Designing a nanobody against a DUF2799 protein

A tryptophan on one of the target's helices is the landmark of this site, with leucine and valine side chains from the starting nanobody gathered against it. The target is a DUF2799 domain-containing protein from Symbiopectobacterium. Every structure here is computed, and every verdict on binding is a prediction from a modeled interface, with nothing measured.

The target sequence is: MRFGYVLCLTLVLASCQISQTPSPERSHSLWYNMGLNDAMTGNVVKDNDALVEWSGDTAIDRSHYLRGYQDGQATLCHATQLEEWGKAGKDFPASCDGTENAEQLRQIWQKHAAQNY

The starting nanobody is: EVQLVESGGGVVQPGGSLRLSCAASGFTFSDYMMYWYRQAAGIERELIASINGDGETLYVKSVKGRFTISRDNSENTMYLQMNSLRAEDTGLYYCAKNLGPWGSDDYRRQGYPLYWGQGTLVTVSS

In silico complex, binder last:
């Protein structure tokens, strides 16, 4: 009657539902950059159906897409940028339509677009 | 001194495969989101796949299931495995990175426009 095999396992399994998942900001960066890219290239904002169709995935993050889209509008929709778009022969960016200064920006763009002819 | 150099393009028949590489230098590769874009003749560049520093990916519907983006942070290299190639996949393929590193604190520091490589040509023809 000898036996002493003792194994001390100190693993703490405090029912932590958090299992080292990535932070939401890391997952959101993909959708934020999609929105930023759409606005910066002059595209119309995508709704939920358009995002599903574009990505082929129902698990979309339109709220971060919209944050990126708004930041892209704030970056693109300025006089200097629209002057460059006009000089380059690009159409007026649809992402700048409906912004507060859209009419002023369209006039700036049109002035420089006319110089291509 | 940032450099992105694409390679692996070529001529392939429909249904074939190619593997593209993007060799990166001049920045801390693992800190940046990376992208593949393609440009067909007469069309603006389009995003086709992206990958973040943790290896999470996003694809557009037209390539999902056929293309696989991956990265090897120890080799500072991103890849695009292209299977089941179609004629509409013909174009210049660019790798790209954001101006600033990706992270949880401020998406705006990632920046636009992107840094681009020179592109590698993929031609899918019979």
């Amino acid at each position: 009657m000898r036996f002493g095999y003792v194994l001390c396992l100190t693993l703490v399994l405090a029912s932590c539902q958090i299992s080292q998942t990535p932070s939401p900001e890391r997952s959101h960066s993909l959708w934020y950059n999609m929105g930023l890219n759409d606005a910066m290239t002059g595209n119309v904002v995508k709704d939920n159906d358009a995002l599903v169709e574009w990505s082929g995935d129902t698990a979309i993050d339109r709220s971060h897409y919209l944050r990126g889209y708004q930041d892209g509008q704030a970056t693109l929709c300025h006089a200097t940028q629209l002057e460059e778009w006009g000089k380059a022969g690009k159409d007026f960016p649809a992402s700048c339509d409906g912004t507060e200064n859209a009419e002023q920006l369209r006039q700036i763009w049109q002035k420089h677009a006319a110089q291509n002819y | 001194e940032v450099q992105l150099v694409e390679s692996g393009g070529g001529v392939v028949q429909p249904g074939g495969s190619l593997r593209l590489s993007c060799a990166a230098s001049g920045f801390t590769f693992s800190d940046y989101m990376m992208y593949w874009y393609r440009q067909a003749a007469g069309i603006e560049r389009e995003l086709i796949a992206s990958i973040n520093g943790d290896g999470e990916t996003l694809y557009v519907k037209s390539v999902k299931g056929r293309f696989t983006i991956s990265r090897d942070n120890s080799e500072n290299t991103m890849y695009l495995q292209m299977n089941s190639l179609r004629a509409e996949d013909t174009g210049l393929y660019y790798c790209a990175k954001n101006l600033g590193p990706w992270g949880s604190d401020d998406y705006r520091r990632q920046g636009y426009p992107l840094y681009w490589g020179q592109g590698t040509l993929v031609t899918v023809s019979s």

Numbering runs sequentially along each chain, without an antibody scheme, and edits are always in the binder. Our tryptophan is target W54, met by binder L47, L58 and V60. Binder M33 in CDR1 lies on target S29, L30 and N33, while CDR3 extends to target L36, M40 and D71. This nanobody is our first running best.

We begin with D to W at position 54 and R to I at position 108. Predicted affinity falls. The edits remove salt bridges to target R26 and D71, respectively. The variant cannot be placed reliably on the target, and whenever that happens we know the old contacts but not the new.

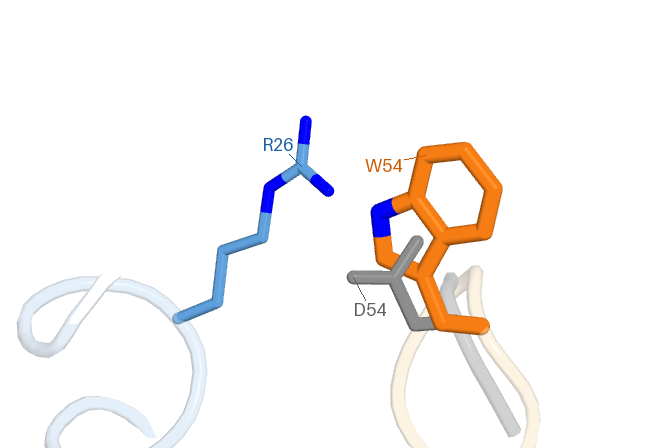
D to W at position 54 near target R26, overlaid on the earlier pose, with the old side chain gray, the new one orange and the target blue. The close-ups each come from a single predicted structure, whose polar contacts are dashed; a bond that most other predictions lack is treated as absent in the text.

Next come N to T at position 52 and R to P at position 108. This design is inferior by the score, and its placement is uncertain. Binder N52 originally hydrogen bonds to the backbone of target R26. Proline cannot keep the salt bridge to target D71 and may also constrain CDR3.

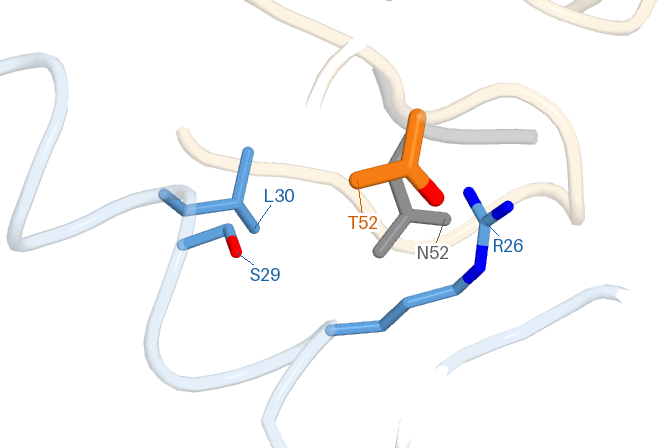
N to T at position 52, with target R26, S29 and L30.

Now take D to T at position 54, G to P at position 103 and Y to F at position 112. The combination is predicted to be damaging. The charge facing target R26 disappears, a flexible glycine near target E25 stiffens, and the ring on target L36 and M40 loses its hydroxyl. No dependable pose tells us which matters.

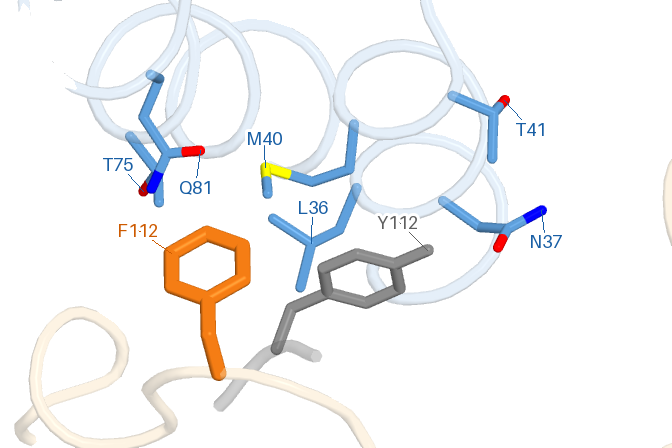
Y to F at position 112, overlaid on the earlier pose near target L36, N37 and M40.

Another design has S to G at position 50, D to E at position 54 and Y to T at position 112. It is predicted to destabilize the complex. Binder S50 only grazes target L30, and glutamate preserves the charge at 54. Losing the ring against target L36 and M40 is a plausible cost, though the new geometry is unresolved.

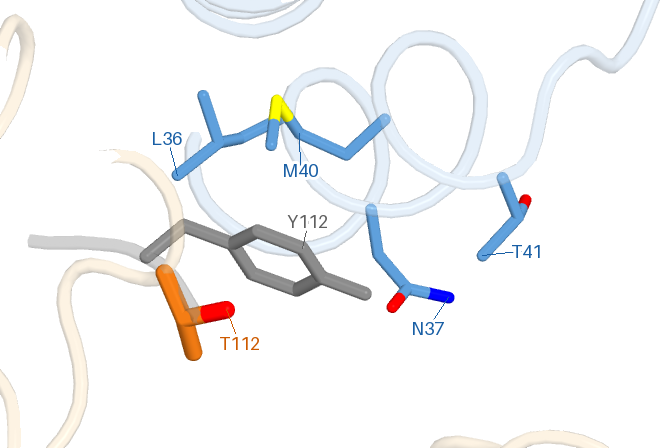
Y to T at position 112, with target L36, N37, M40 and T41.

With D to I at position 54, G to R at position 103 and G to S at position 111, predicted affinity falls. Isoleucine cannot form a salt bridge with target R26, and the glycines that brush target E25 and L36 acquire side chains. Where those would sit is unclear.

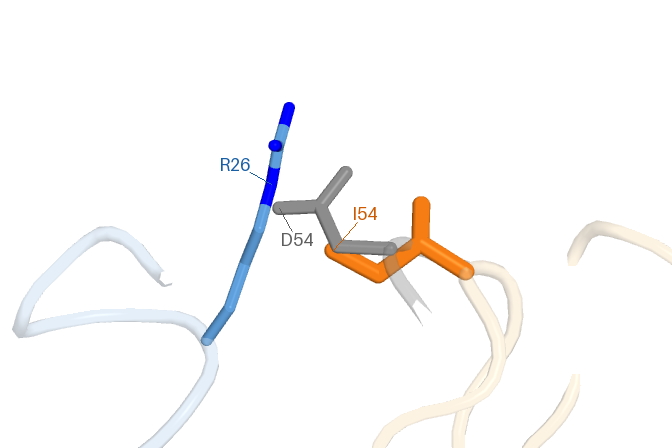
D to I at position 54, with target R26.

Consider Y to D at position 59, R to W at position 108 and Y to I at position 112. The result is inferior by the score, with no settled pose. Binder Y59 hardly reaches target S55, so the likelier losses are the salt bridge to target D71 and the aromatic packing on target L36 and M40.

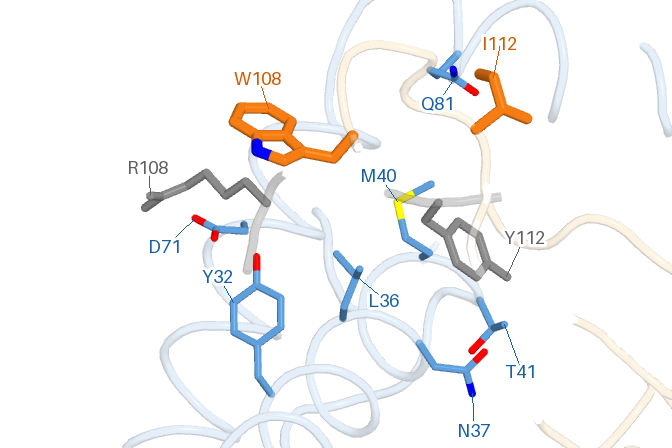
Y to I at position 112 and R to W at position 108, overlaid on the earlier pose near target Y32, L36, M40 and D71.

Then we have Y to W at position 59, R to Y at position 108 and Q to R at position 110. These are predicted to be damaging. They replace the residues that bond to target D71 and N33 and add bulk near target S55, but no trustworthy placement shows the consequences.

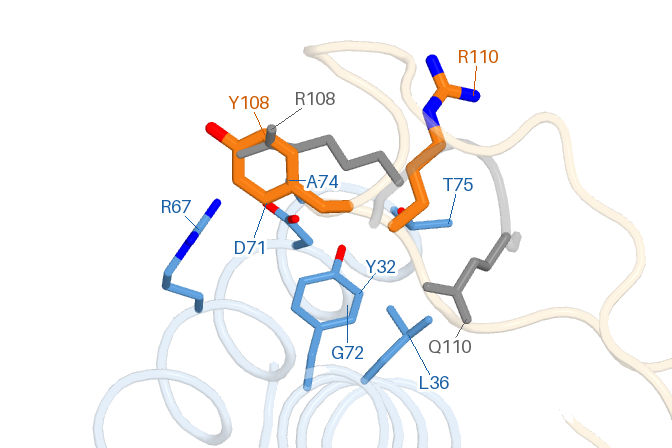
R to Y at position 108 and Q to R at position 110, overlaid on the earlier pose near target Y32, R67, D71 and T75.

The next design makes W to E at position 102, R to V at position 108 and Y to F at position 112. Predicted affinity rises sharply. Where binder W102 leans on target R26, E102 hydrogen bonds to target S29. Binder V108 only skims target Y32, D71 and T75, giving up a salt bridge but also removing a positive charge close to target R67. The ring at 112 moves from target L36 and M40 to N37 and M40.

The pose shifts as well. Binder Y107 leaves target S29 and hydrogen bonds to target N33, while binder Y37 and N52 lose their bonds to target N37 and R26. Relief of charge repulsion may help, but earlier designs also remove R108 or install F112 and still lose, so credit belongs to the combination. All three edits carry forward in the new running best.

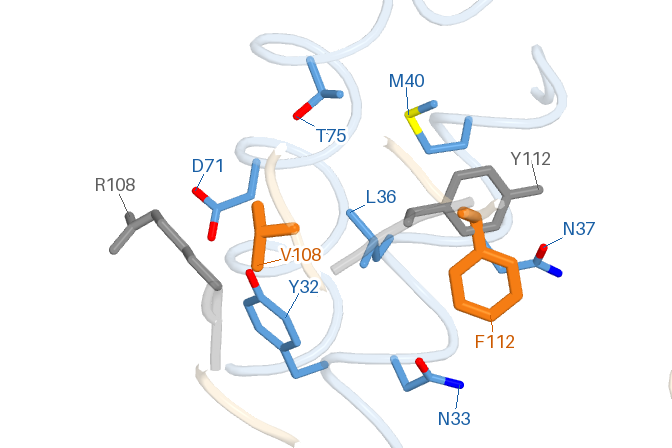
Y to F at position 112 and R to V at position 108, with target Y32, N37, M40, D71 and T75.

From there we try E to W at position 102, Q to R at position 110 and F to P at position 112. This is predicted to destabilize the complex severely. No reliable pose emerges, but the glutamate bonding to target S29 and the ring on target N37 and M40 are both gone. Binder Q110, by now only grazing target T75, has less to lose.

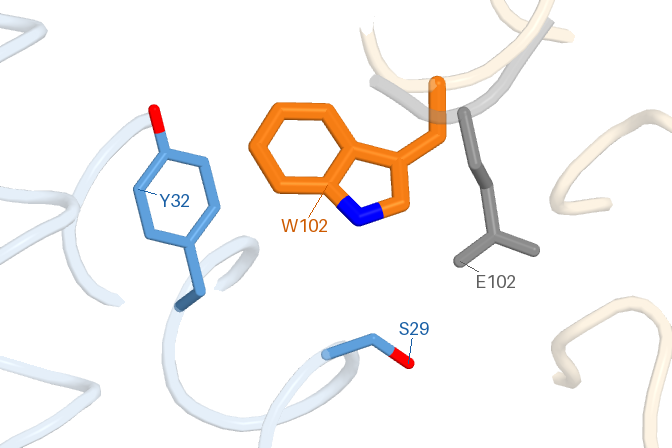
E to W at position 102, overlaid on the earlier pose near target S29 and Y32.

What about V to Y at position 108 and F to H at position 112? Predicted affinity falls. The tyrosine rests against target Y32 and R67, and the histidine meets target L36 instead of N37 and M40. As the pose shifts, binder Y107 gains target S29 and binder L47 gains target N37. However, binder L47 and V60 leave target W54, and binder K61 loses its packing on target E53. The new contacts may not repay that loss.

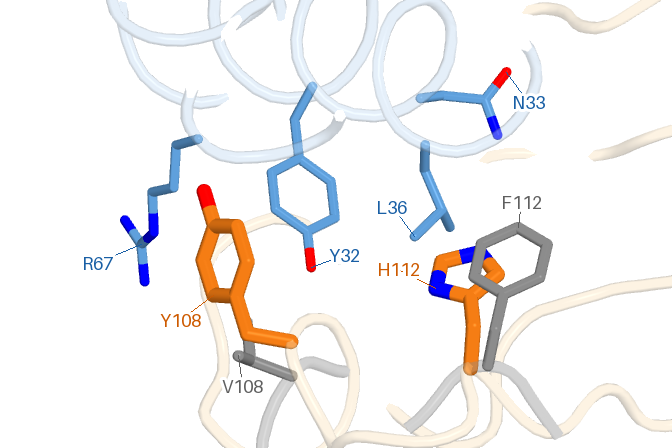
F to H at position 112 and V to Y at position 108, with the old binder overlaid on the new pose near target Y32, N33, L36 and R67.

We turn to L to K at position 58, Y to M at position 59 and F to T at position 112. The design is far inferior by the score and cannot be placed with confidence. Binder L58 nestles among target L30, W31 and W54, a greasy patch likely to resist a charge. The ring at 112 also goes, as does the lightly contacting one at 59, so lysine cannot take all the blame.

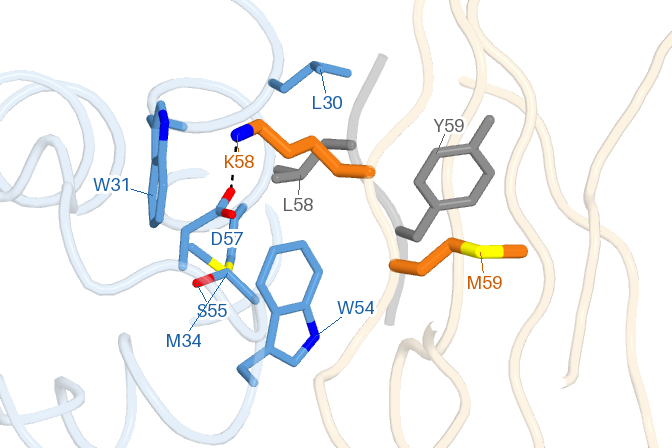
L to K at position 58 and Y to M at position 59, with target L30, W31, M34, W54 and S55.

Together, N to T at position 52, N to L at position 98 and R to P at position 109 are predicted to be very damaging. In the running best, binder N52 hydrogen bonds to target S27 and S29, while the other two positions contribute little contact. Lost bonds or a proline-distorted loop could be responsible, but the pose is undetermined.

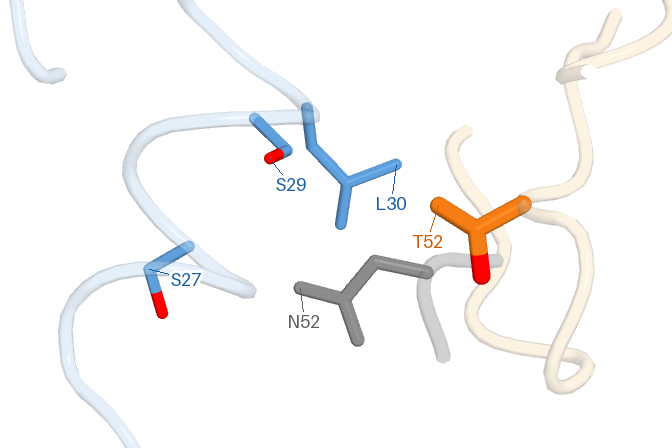
N to T at position 52, with target S27, S29 and L30.

Now come N to D at position 52, T to S at position 57 and G to R at position 111. Predicted affinity falls steeply, leaving no clear placement. Aspartate lacks the amide donor that may serve target S27 and S29, and arginine might crowd target M40 and T75. Binder T57 has only a glancing contact with target L30 at stake.

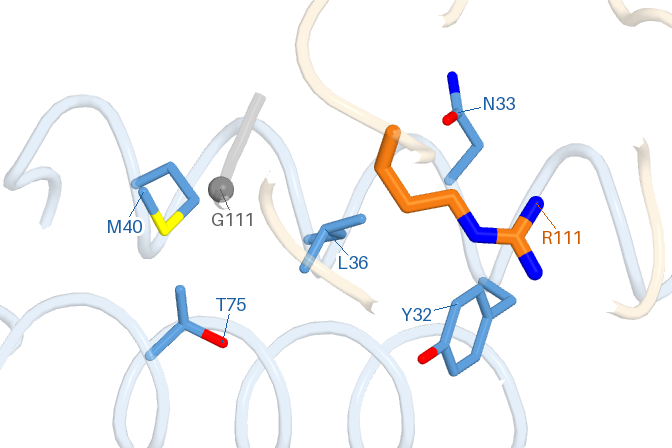
G to R at position 111, overlaid on the earlier pose near target L36, M40 and T75.

The pair L to K at position 99 and G to D at position 103 is far inferior by the score. Neither position contacts the target consistently, before or after, and binder V108 even gains packing on target D71. The contacts do not explain this result.

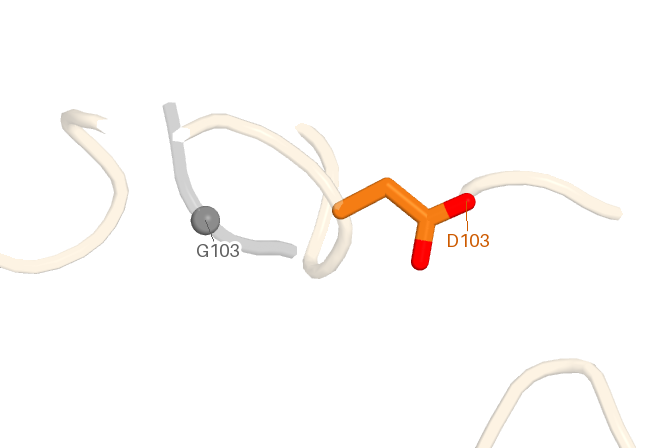
G to D at position 103, with the old binder overlaid on the new pose and no target residue close enough to draw.

Next are M to F at position 33 and Q to L at position 110. They are predicted to stabilize the complex. Phenylalanine keeps methionine's contacts with target S29, L30 and N33 and extends to S27 and H28. Binder E102 now packs against and hydrogen bonds to target H28, and binder N52 settles onto target L30. Position 110 loses its faint touch on target T75. The broad ring seems the likelier contributor, though it is not tested alone. Both edits join the running best.

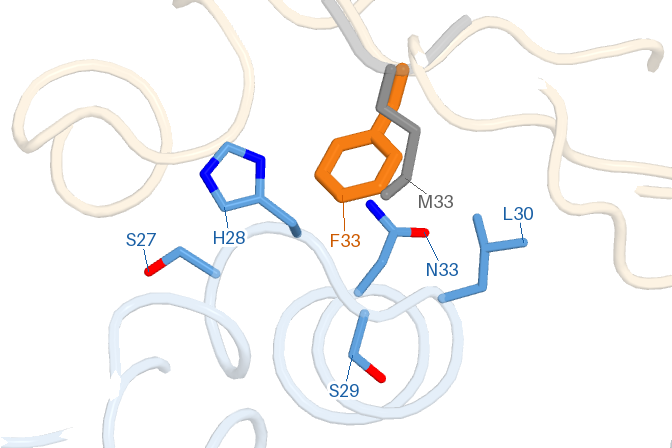
M to F at position 33, with target S27, H28, S29, L30 and N33.

With E to W at position 102 and V to S at position 108, predicted affinity falls sharply. Tryptophan still lies against target H28 but makes no hydrogen bond, and serine loses valine's light contacts. Binder N98 gains a bond to target N33, yet binder Y35 loses its packing there, Y107 its bond there, and F112 its packing on target L36. The damage appears to spread beyond the edited sites.

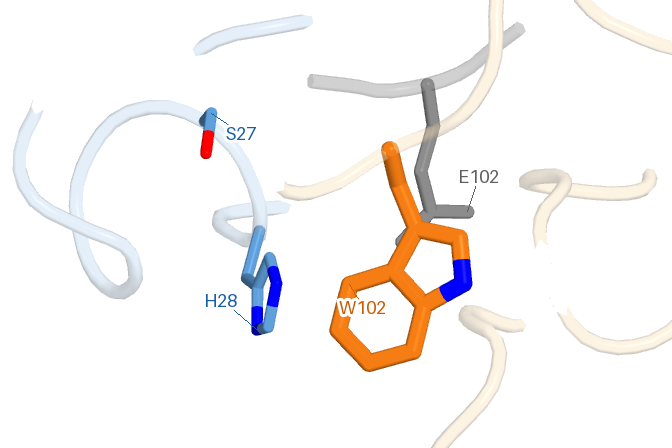
E to W at position 102, with target S27 and H28.

The overall best therefore carries F33, E102, V108, L110 and F112, and is far superior to the start by the score, with a confidently modeled interface.

Its sequence is: EVQLVESGGGVVQPGGSLRLSCAASGFTFSDYFMYWYRQAAGIERELIASINGDGETLYVKSVKGRFTISRDNSENTMYLQMNSLRAEDTGLYYCAKNLGPEGSDDYVRLGFPLYWGQGTLVTVSS

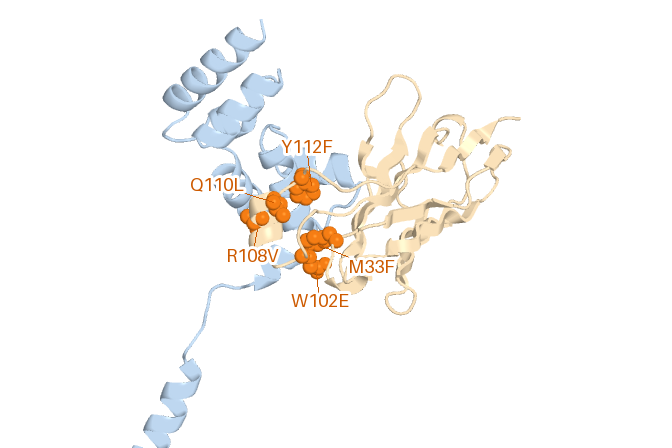
The whole final complex, with the target pale blue, the binder pale orange and side chains that differ from the start as orange spheres.

So what does this target want? The predictions favor hydrophobic cover for target W54 from binder L47, L58 and V60, flanked by binder K61 and K64 pairing with target E53 and D57. Along target S27 to N33, they favor a phenylalanine at binder position 33, with binder N52 and E102 hydrogen bonding to target H28, and binder Y35 and Y107 to target N33. They also favor a compact valine at binder position 108 and a phenylalanine at 112 against target L36 and N37.

Because the edits always come in groups, these preferences are inferences. With that caution, the predictions argue against a charge at binder position 58, replacing N52, returning tryptophan to 102, removing the ring at 112, or gaining CDR3 contacts at the expense of target W54.